Biochemist: The target is small ribosomal subunit protein uS19 from Candidatus Vidania fulgoroideae: MKFCDFKLLKKINNYYEGKIKFIKTWSRSSTILPKFVGLTIFVHNGKKHIPVYVSENMIGYKIGEFSHTKISPKHKK

The starting binder is an antibody Fv: VH: EVKLEESGGGLVQAGGSMKLSCVASGFTFSDYFMNWVRQSPEKGLEWVAEIRTKRFSYATHYAESVKGRFSISRDDSRSTVYLQMNNLRAEDTGIYYCTRNNEEIKVVFEYWGQGTSVTVSS VL: DIVLTQSPASLAVSPGQRATISCRPSESPSEDEEYLMNWFQQKPGQPPKLLIYADFLLASGVPARFTGSGSGTDFSLNIHPMEEDDIAMYFCQQVTDTSYTFGGGTKLEIK

The two are predicted to dock like this:
Amino acid sequence: MKFCDFKLLKKINNYYEGKIKFIKTWSRSSTILPKFVGLTIFVHNGKKHIPVYVSENMIGYKIGEFSHTKISPKHKK
Amino acid sequence: EVKLEESGGGLVQAGGSMKLSCVASGFTFSDYFMNWVRQSPEKGLEWVAEIRTKRFSYATHYAESVKGRFSISRDDSRSTVYLQMNNLRAEDTGIYYCTRNNEEIKVVFEYWGQGTSVTVSS
Amino acid sequence: DIVLTQSPASLAVSPGQRATISCRPSESPSEDEEYLMNWFQQKPGQPPKLLIYADFLLASGVPARFTGSGSGTDFSLNIHPMEEDDIAMYFCQQVTDTSYTFGGGTKLEIK
Repeated sequence: MKFCDFKLLKKINNYYEGKIKFIKTWSRSSTILPKFVGLTIFVHNGKKHIPVYVSENMIGYKIGEFSHTKISPKHKK
Repeated sequence: EVKLEESGGGLVQAGGSMKLSCVASGFTFSDYFMNWVRQSPEKGLEWVAEIRTKRFSYATHYAESVKGRFSISRDDSRSTVYLQMNNLRAEDTGIYYCTRNNEEIKVVFEYWGQGTSVTVSS
Repeated sequence: DIVLTQSPASLAVSPGQRATISCRPSESPSEDEEYLMNWFQQKPGQPPKLLIYADFLLASGVPARFTGSGSGTDFSLNIHPMEEDDIAMYFCQQVTDTSYTFGGGTKLEIK
């Protein structure tokens, strides 16, 4: 089974219901679901939250794969 | 070219009502969240109201200072967002800007109109 | 409610030098809260223009001499090198889960 963090799912639902203005998550390992398409999710990259605009071709991938770092090579992990 | 044109401002007595309009062009209006933001010398910039798109059930949100008195609405067929302002107070005086949020980063006020001036006399 | 305190209220900087504008939210987000910081420039007679969004990202067409940084209750906008075209008011804006809040502004002038 593919993992998706329950806190992220709750935030997605709250966003659709108009209860929150944006979606921020630390869960890089969460699988992108069809309900995510057309949303922007701010995903932590190890240092900062990076906006990830979700398209249909991203379904099934881990959302963290799209939250890239721009840290200089000296500071890369 | 993205254009936002506000209208409907002017002088109004305290306790009165006024309806602002913002006509949009140069983009697919129905795809974008829209906001009103006001500016005065005394209070600076102040967010007023937001309306979402049909996909999000046209959900509306209001600053606490205007909740219950102001109503934001939109007509996608006319590419127009409205602000109905009731029970106006002196502190509502300012320039009212219509803003379009970024399509992807929906919490970003990307484009602003030139504003329409509202003066509430006591 | 969050109050954003900008400092200084007014700043004069020589061309080629560094301008630093501070924005301090009255509180940090708790673990379950989400905040973002945006920055706007406003020239006389014009509406605000977006410079920086999501704490550090440059808006389209904004030169790299503008940088946003900070976290928690201490954010800054840096302009280096300062140019005459940068004379304007600068506003921070915090996005919370439920609202948008602007700082009081900083006037930037040529020294």

With each chain numbered sequentially, how does it sit?

Structural biologist: All structures and binding effects here come from computation, with no laboratory measurement behind them. Target Lys21 forms a salt bridge with heavy Glu50, while neighbouring Phe22 lies against heavy Val107 and light Glu34, Leu36 and Val95. Heavy CDR-H2 covers the target's helical Tyr15 and Tyr16, and CDR-H3 reaches the strands carrying Thr40, Pro51 and Tyr53.

Biochemist: The first step is light Glu34→Asp, in CDR-L1. Would you keep it or drop it?

Structural biologist: Keep it; predicted binding improves, making this the best design so far. Glutamate rests against target Phe22, Lys24 and Trp26. Aspartate gives up Trp26 but gains a salt bridge to Lys11, so the shorter side chain seems to place its charge more usefully.

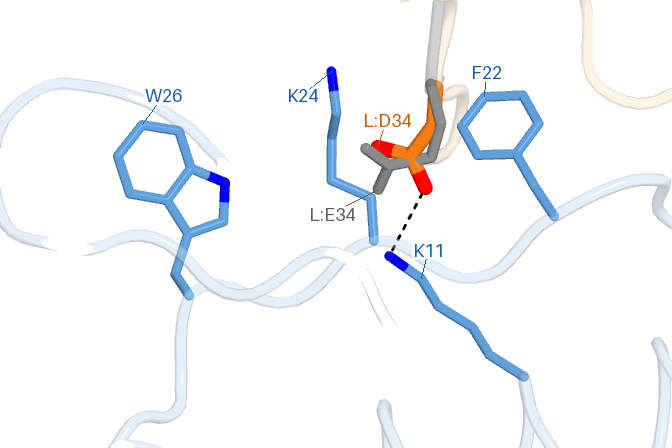
Light Glu34→Asp near target Lys11, Phe22, Lys24 and Trp26, with the old side chain gray, the new one orange and target residues blue. Here and below, any dashes link polar atoms that lie close in one sampled model; the text goes by what most predictions agree on, which may be fewer bonds.

Biochemist: Does light Ser60→Val, in CDR-L2, leave affinity intact?

Structural biologist: Yes, predicted affinity is about the same. Neither residue makes lasting contact with the target, which probably explains the indifference. Serine stays.

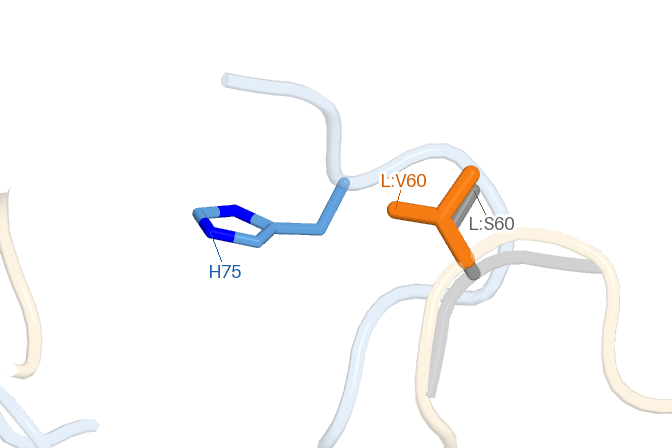
Light Ser60→Val, shown with target His75.

Biochemist: Is light Asp97→Asn, in CDR-L3, enhancing, neutral or detrimental?

Structural biologist: Enhancing, by prediction, and it is carried forward. Both residues lean on target Ile20 and hydrogen-bond backbone to backbone with Lys21. The swap removes a charge while preserving shape, but the contacts don't reveal why that helps.

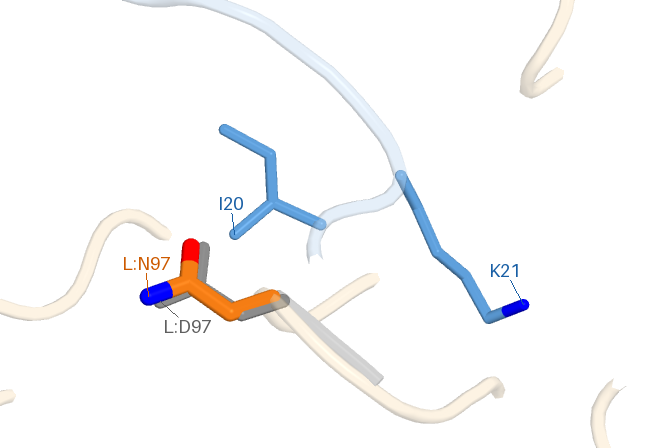
Light Asp97→Asn beside target Ile20 and Lys21.

Biochemist: Up, down or flat after heavy Glu104→Tyr, light Asp34→Asn and light Thr98→Trp together?

Structural biologist: Predicted binding goes down, so none is kept. Heavy Tyr104 preserves the backbone hydrogen bond to target Thr40 and the packing on Tyr53. Light Asn34 trades the Lys11 salt bridge for a hydrogen bond and also bonds to the backbone of Phe22 and Lys24. Light Trp98, like threonine, only grazes the target. Losing the charge pair may hurt, but this step cannot separate the swaps.

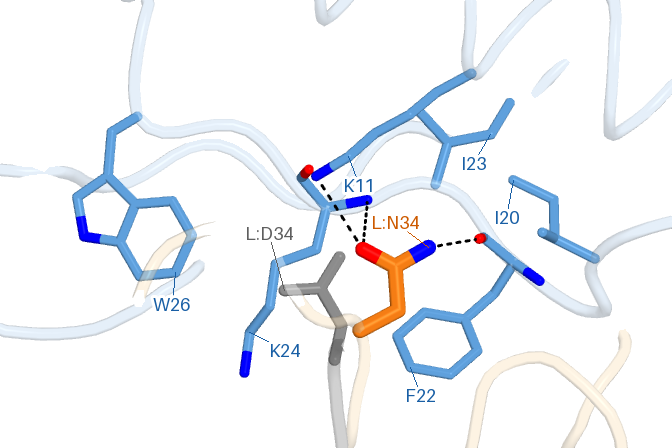
Light Asp34→Asn among target Lys11, Ile20, Phe22, Ile23, Lys24 and Trp26.

Biochemist: Does heavy Glu104→Lys, in CDR-H3, gain or lose affinity?

Structural biologist: It gains predicted affinity and becomes the best design so far. The backbone bond to target Thr40 and the packing on Tyr53 both persist. Lysine's long hydrocarbon stem can lie along an aromatic ring, but the contacts don't explain its advantage.

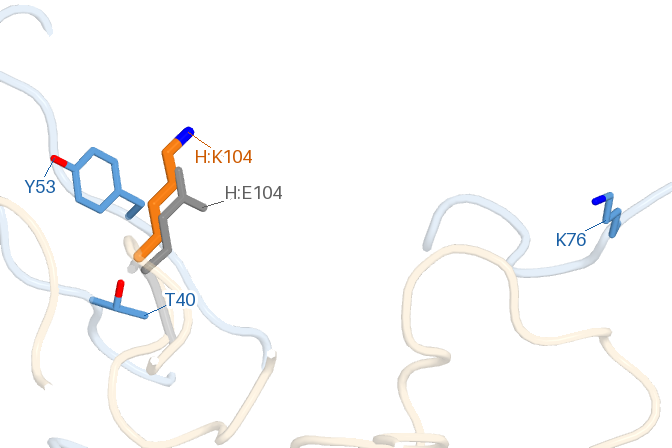
Heavy Glu104→Lys with target Thr40, Tyr53 and Lys76.

Biochemist: Does light Leu36→Asn, in CDR-L1, match, exceed or fall short of the best design so far?

Structural biologist: It falls short in predicted binding, so leucine stays. Leucine touches both target Phe22 and Phe42; asparagine keeps Phe22, loses Phe42 and hydrogen-bonds to Lys24. CDR-H3 contacts shift too, with heavy Ile105 leaving target Pro51. The new bond apparently cannot repay the lost hydrophobic fit.

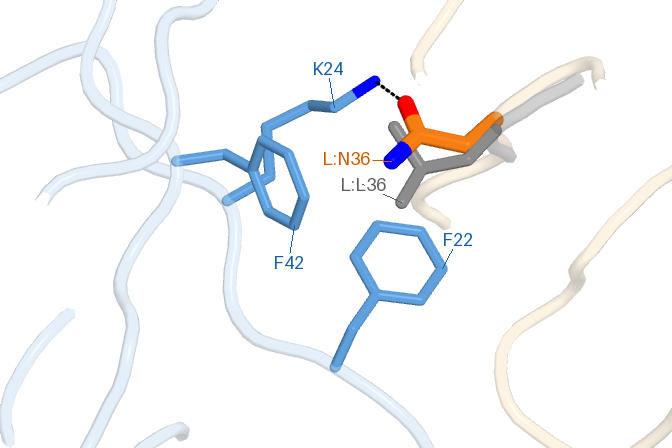
Light Leu36→Asn with target Phe22, Lys24 and Phe42.

Biochemist: Would you keep or drop light Thr98→Trp on its own, in CDR-L3?

Structural biologist: Drop it; predicted binding suffers badly. Threonine brushes target Lys19 and Lys21, and tryptophan brushes only Lys21. The large ring finds no real packing, though such faint contacts don't account for a loss this big.

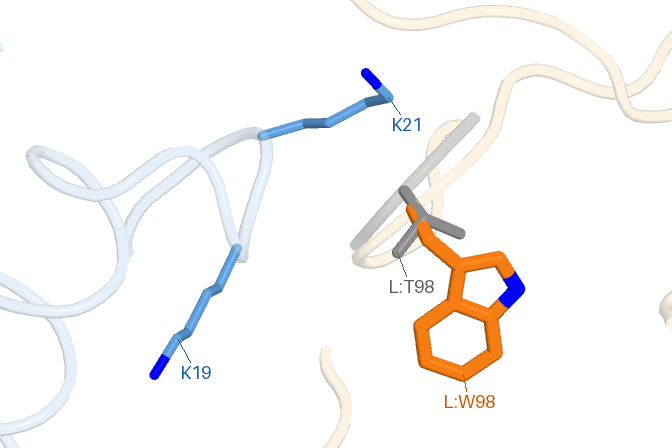
Light Thr98→Trp near target Lys19 and Lys21.

Biochemist: Does light Val95→Thr, in the same loop, leave affinity intact?

Structural biologist: No, predicted affinity drops sharply, and valine remains. Valine packs against target Lys21 and Phe22, threonine against Phe22 alone. Heavy Val107 also loses both residues as CDR-H3 contacts rearrange. Replacing a methyl with a hydroxyl hardly alters size, so polarity probably upsets this hydrophobic cluster.

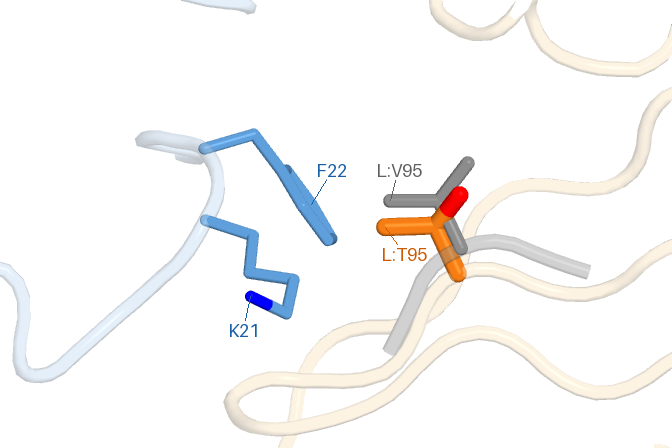
Light Val95→Thr beside target Lys21 and Phe22.

Biochemist: How would you classify light Leu36→Thr?

Structural biologist: Strongly detrimental in the prediction, so it is discarded. Threonine scarcely reaches target Phe22 and Phe42, which leucine bridges. Heavy Trp47 and Val107 also lose their hold on Lys21. A short, polar side chain seems unable to fill the space beside those rings.

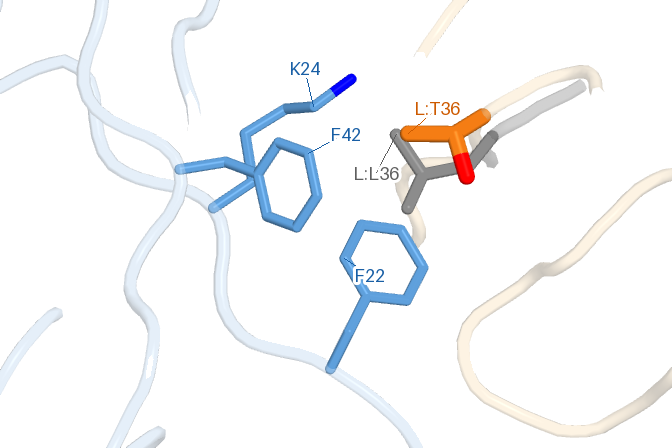
Light Leu36→Thr with target Phe22, Lys24 and Phe42.

Biochemist: And light Phe56→Leu, in CDR-L2: up, down or flat?

Structural biologist: Down, as modelled, so phenylalanine stays. In the best design so far, its ring spans target Lys48, Ile50 and Ile71, whereas leucine holds only Lys48. Leucine is hydrophobic too, but likely lacks the breadth to cover the isoleucines.

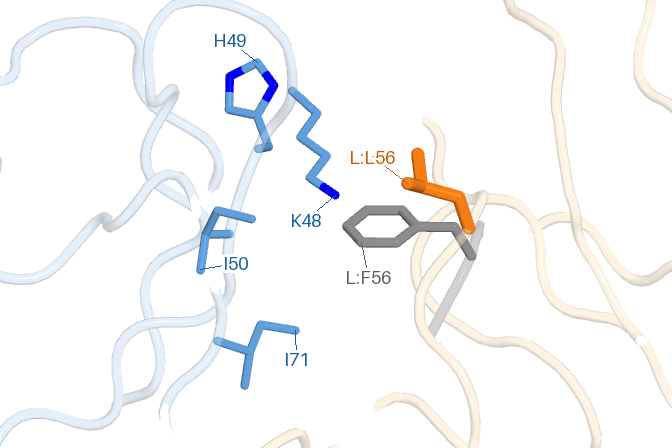
Light Phe56→Leu with target Lys48, His49, Ile50 and Ile71.

Biochemist: Does combining heavy Arg55→Asp, heavy Ile105→Thr and light Val95→Ile gain or lose affinity?

Structural biologist: It loses a great deal of predicted affinity and is set aside. In CDR-H2, heavy Arg55 hydrogen-bonds to target Tyr16 and the backbone of Val37 and Gly38; the short aspartate makes no stable contact. Heavy Thr105 gives up isoleucine's packing on Phe42 and Pro51, and light Ile95 keeps Phe22 but loses Lys21. Any of these could contribute.

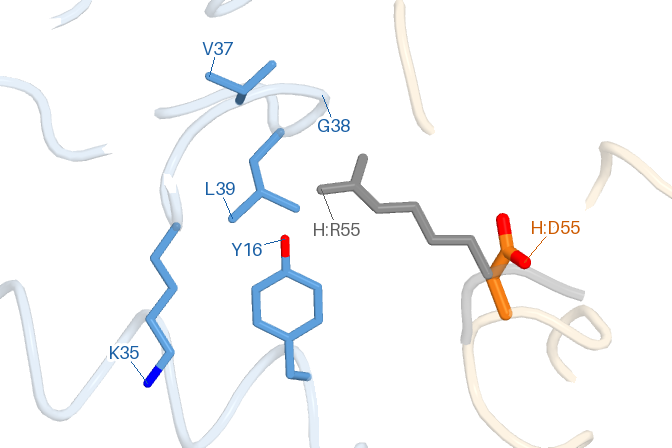
Heavy Arg55→Asp with target Tyr16, Lys35, Val37, Gly38 and Leu39.

Biochemist: Does heavy Lys104→Gly match, exceed or fall short of the best design so far?

Structural biologist: Its predicted binding falls far short, so lysine remains. The backbone bond to target Thr40 survives, but the Tyr53 packing vanishes. That bond alone seems insufficient, and glycine may also loosen the loop.

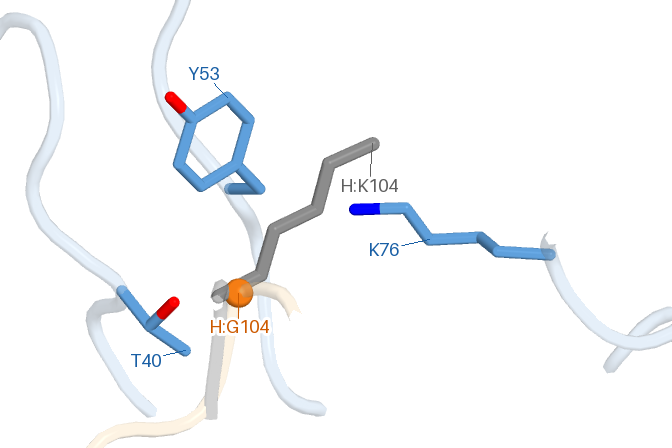
Heavy Lys104→Gly with target Thr40, Tyr53 and Lys76.

Biochemist: Keep or drop light Leu36→Phe?

Structural biologist: Drop it; predicted binding weakens. The ring still meets target Phe22 and Phe42, but heavy Trp47 and light Val95 lose contact with Lys21. Extra bulk may nudge the interface out of place. Alongside asparagine and threonine, this suggests the site needs leucine's shape as well as its hydrophobicity.

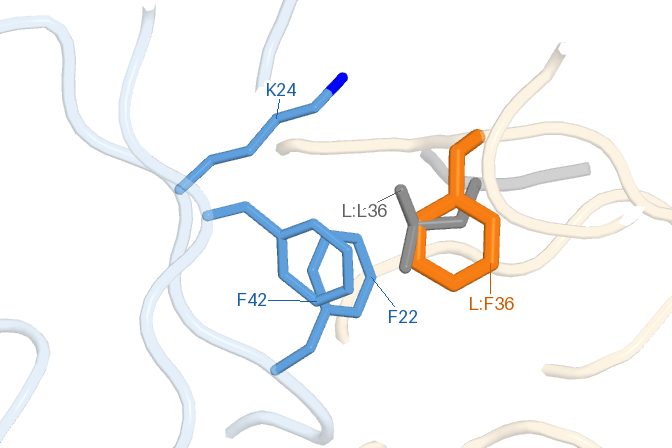
Light Leu36→Phe with target Phe22, Lys24 and Phe42.

Biochemist: Is affinity intact with heavy Phe56→Tyr, light Asp34→Arg and light Thr96→Tyr?

Structural biologist: No, predicted affinity falls steeply, and all are dropped. Heavy Tyr56, in CDR-H2, keeps target Tyr15 and Tyr16 but loses Leu39. Light Arg34 forfeits aspartate's salt bridge and packing, while light Tyr96 loses threonine's faint touch on Lys21 and Phe22. Repulsion between arginine and target Lys11 and Lys24 is plausible, but no swap is isolated.

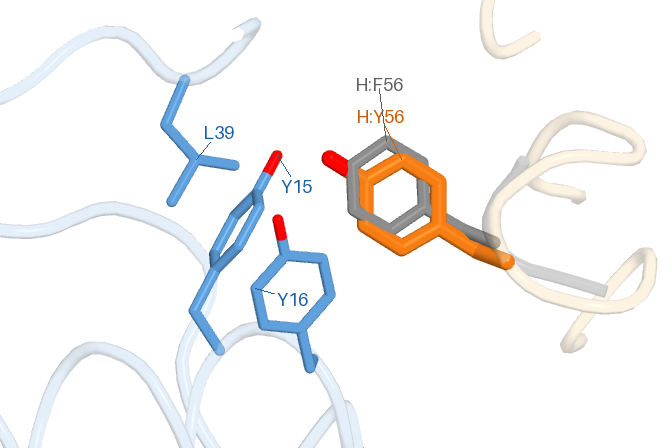
Heavy Phe56→Tyr with target Tyr15, Tyr16 and Leu39.

Biochemist: Enhancing, neutral or detrimental: heavy Phe33→Tyr, heavy Val107→Ile and light Val95→Ile?

Structural biologist: Enhancing in the prediction, and all are kept. In CDR-H1, heavy Phe33 only skims target Tyr15, whereas tyrosine's hydroxyl hydrogen-bonds to it. Heavy Ile107 retains Lys21 and Phe22 and extends to Phe42. Light Ile95 holds Lys21 and Phe22, as valine does. The added bond and fuller packing could both help, but credit belongs to the set, especially since light Ile95 also appears in a losing combination.

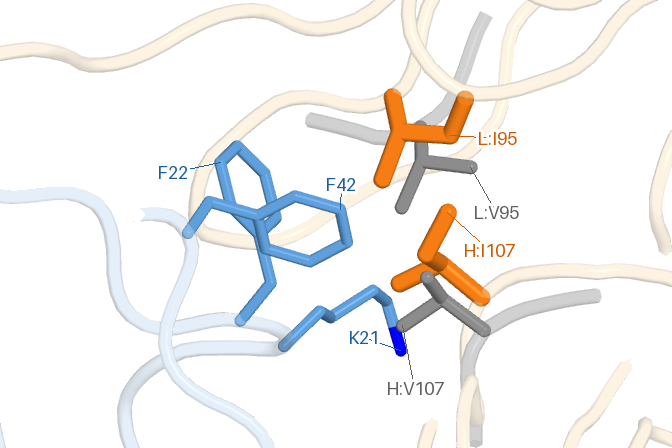
Heavy Val107→Ile and light Val95→Ile with target Lys21, Phe22 and Phe42.

Biochemist: Which design is best overall?

Structural biologist: That one, with a confidently modelled interface and far better predicted binding than the start. It carries heavy Tyr33, Lys104 and Ile107, and light Asp34, Ile95 and Asn97: VH: EVKLEESGGGLVQAGGSMKLSCVASGFTFSDYYMNWVRQSPEKGLEWVAEIRTKRFSYATHYAESVKGRFSISRDDSRSTVYLQMNNLRAEDTGIYYCTRNNEKIKIVFEYWGQGTSVTVSS VL: DIVLTQSPASLAVSPGQRATISCRPSESPSEDEDYLMNWFQQKPGQPPKLLIYADFLLASGVPARFTGSGSGTDFSLNIHPMEEDDIAMYFCQQITNTSYTFGGGTKLEIK

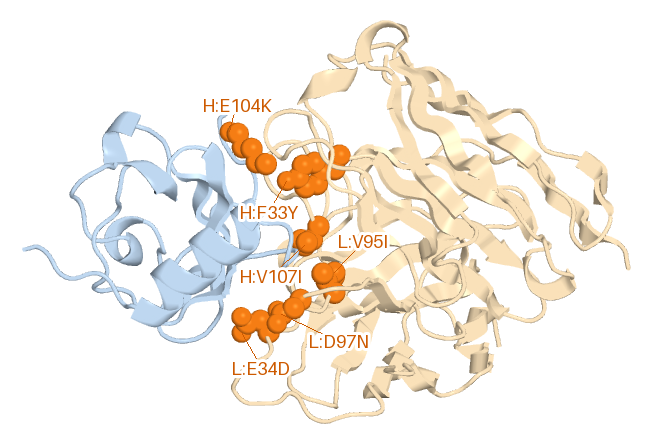
The final complex, with the target pale blue, the binder pale orange and side chains that differ from the start as orange spheres.

Biochemist: What does this target want from a binder?

Structural biologist: The predictions favor fitted aliphatic side chains around target Lys21, Phe22 and Phe42: leucine at light 36, and valine or isoleucine at light 95 and heavy 107. They also favor aspartate at light 34 facing Lys11, neutral asparagine at light 97, a broad ring at light 56 over Ile50 and Ile71, and lysine at heavy 104 against Tyr53.

The best model also pairs heavy Glu50 with target Lys21, surrounds Tyr15 and Tyr16 with heavy Tyr33, Arg52, Arg55 and Phe56, and sets heavy Ile105 on Pro51, though none of these binder positions is varied alone. The predictions argue against polar residues at light 36 or 95, an aromatic ring at light 36, leucine at light 56, tryptophan at light 98 and glycine at heavy 104.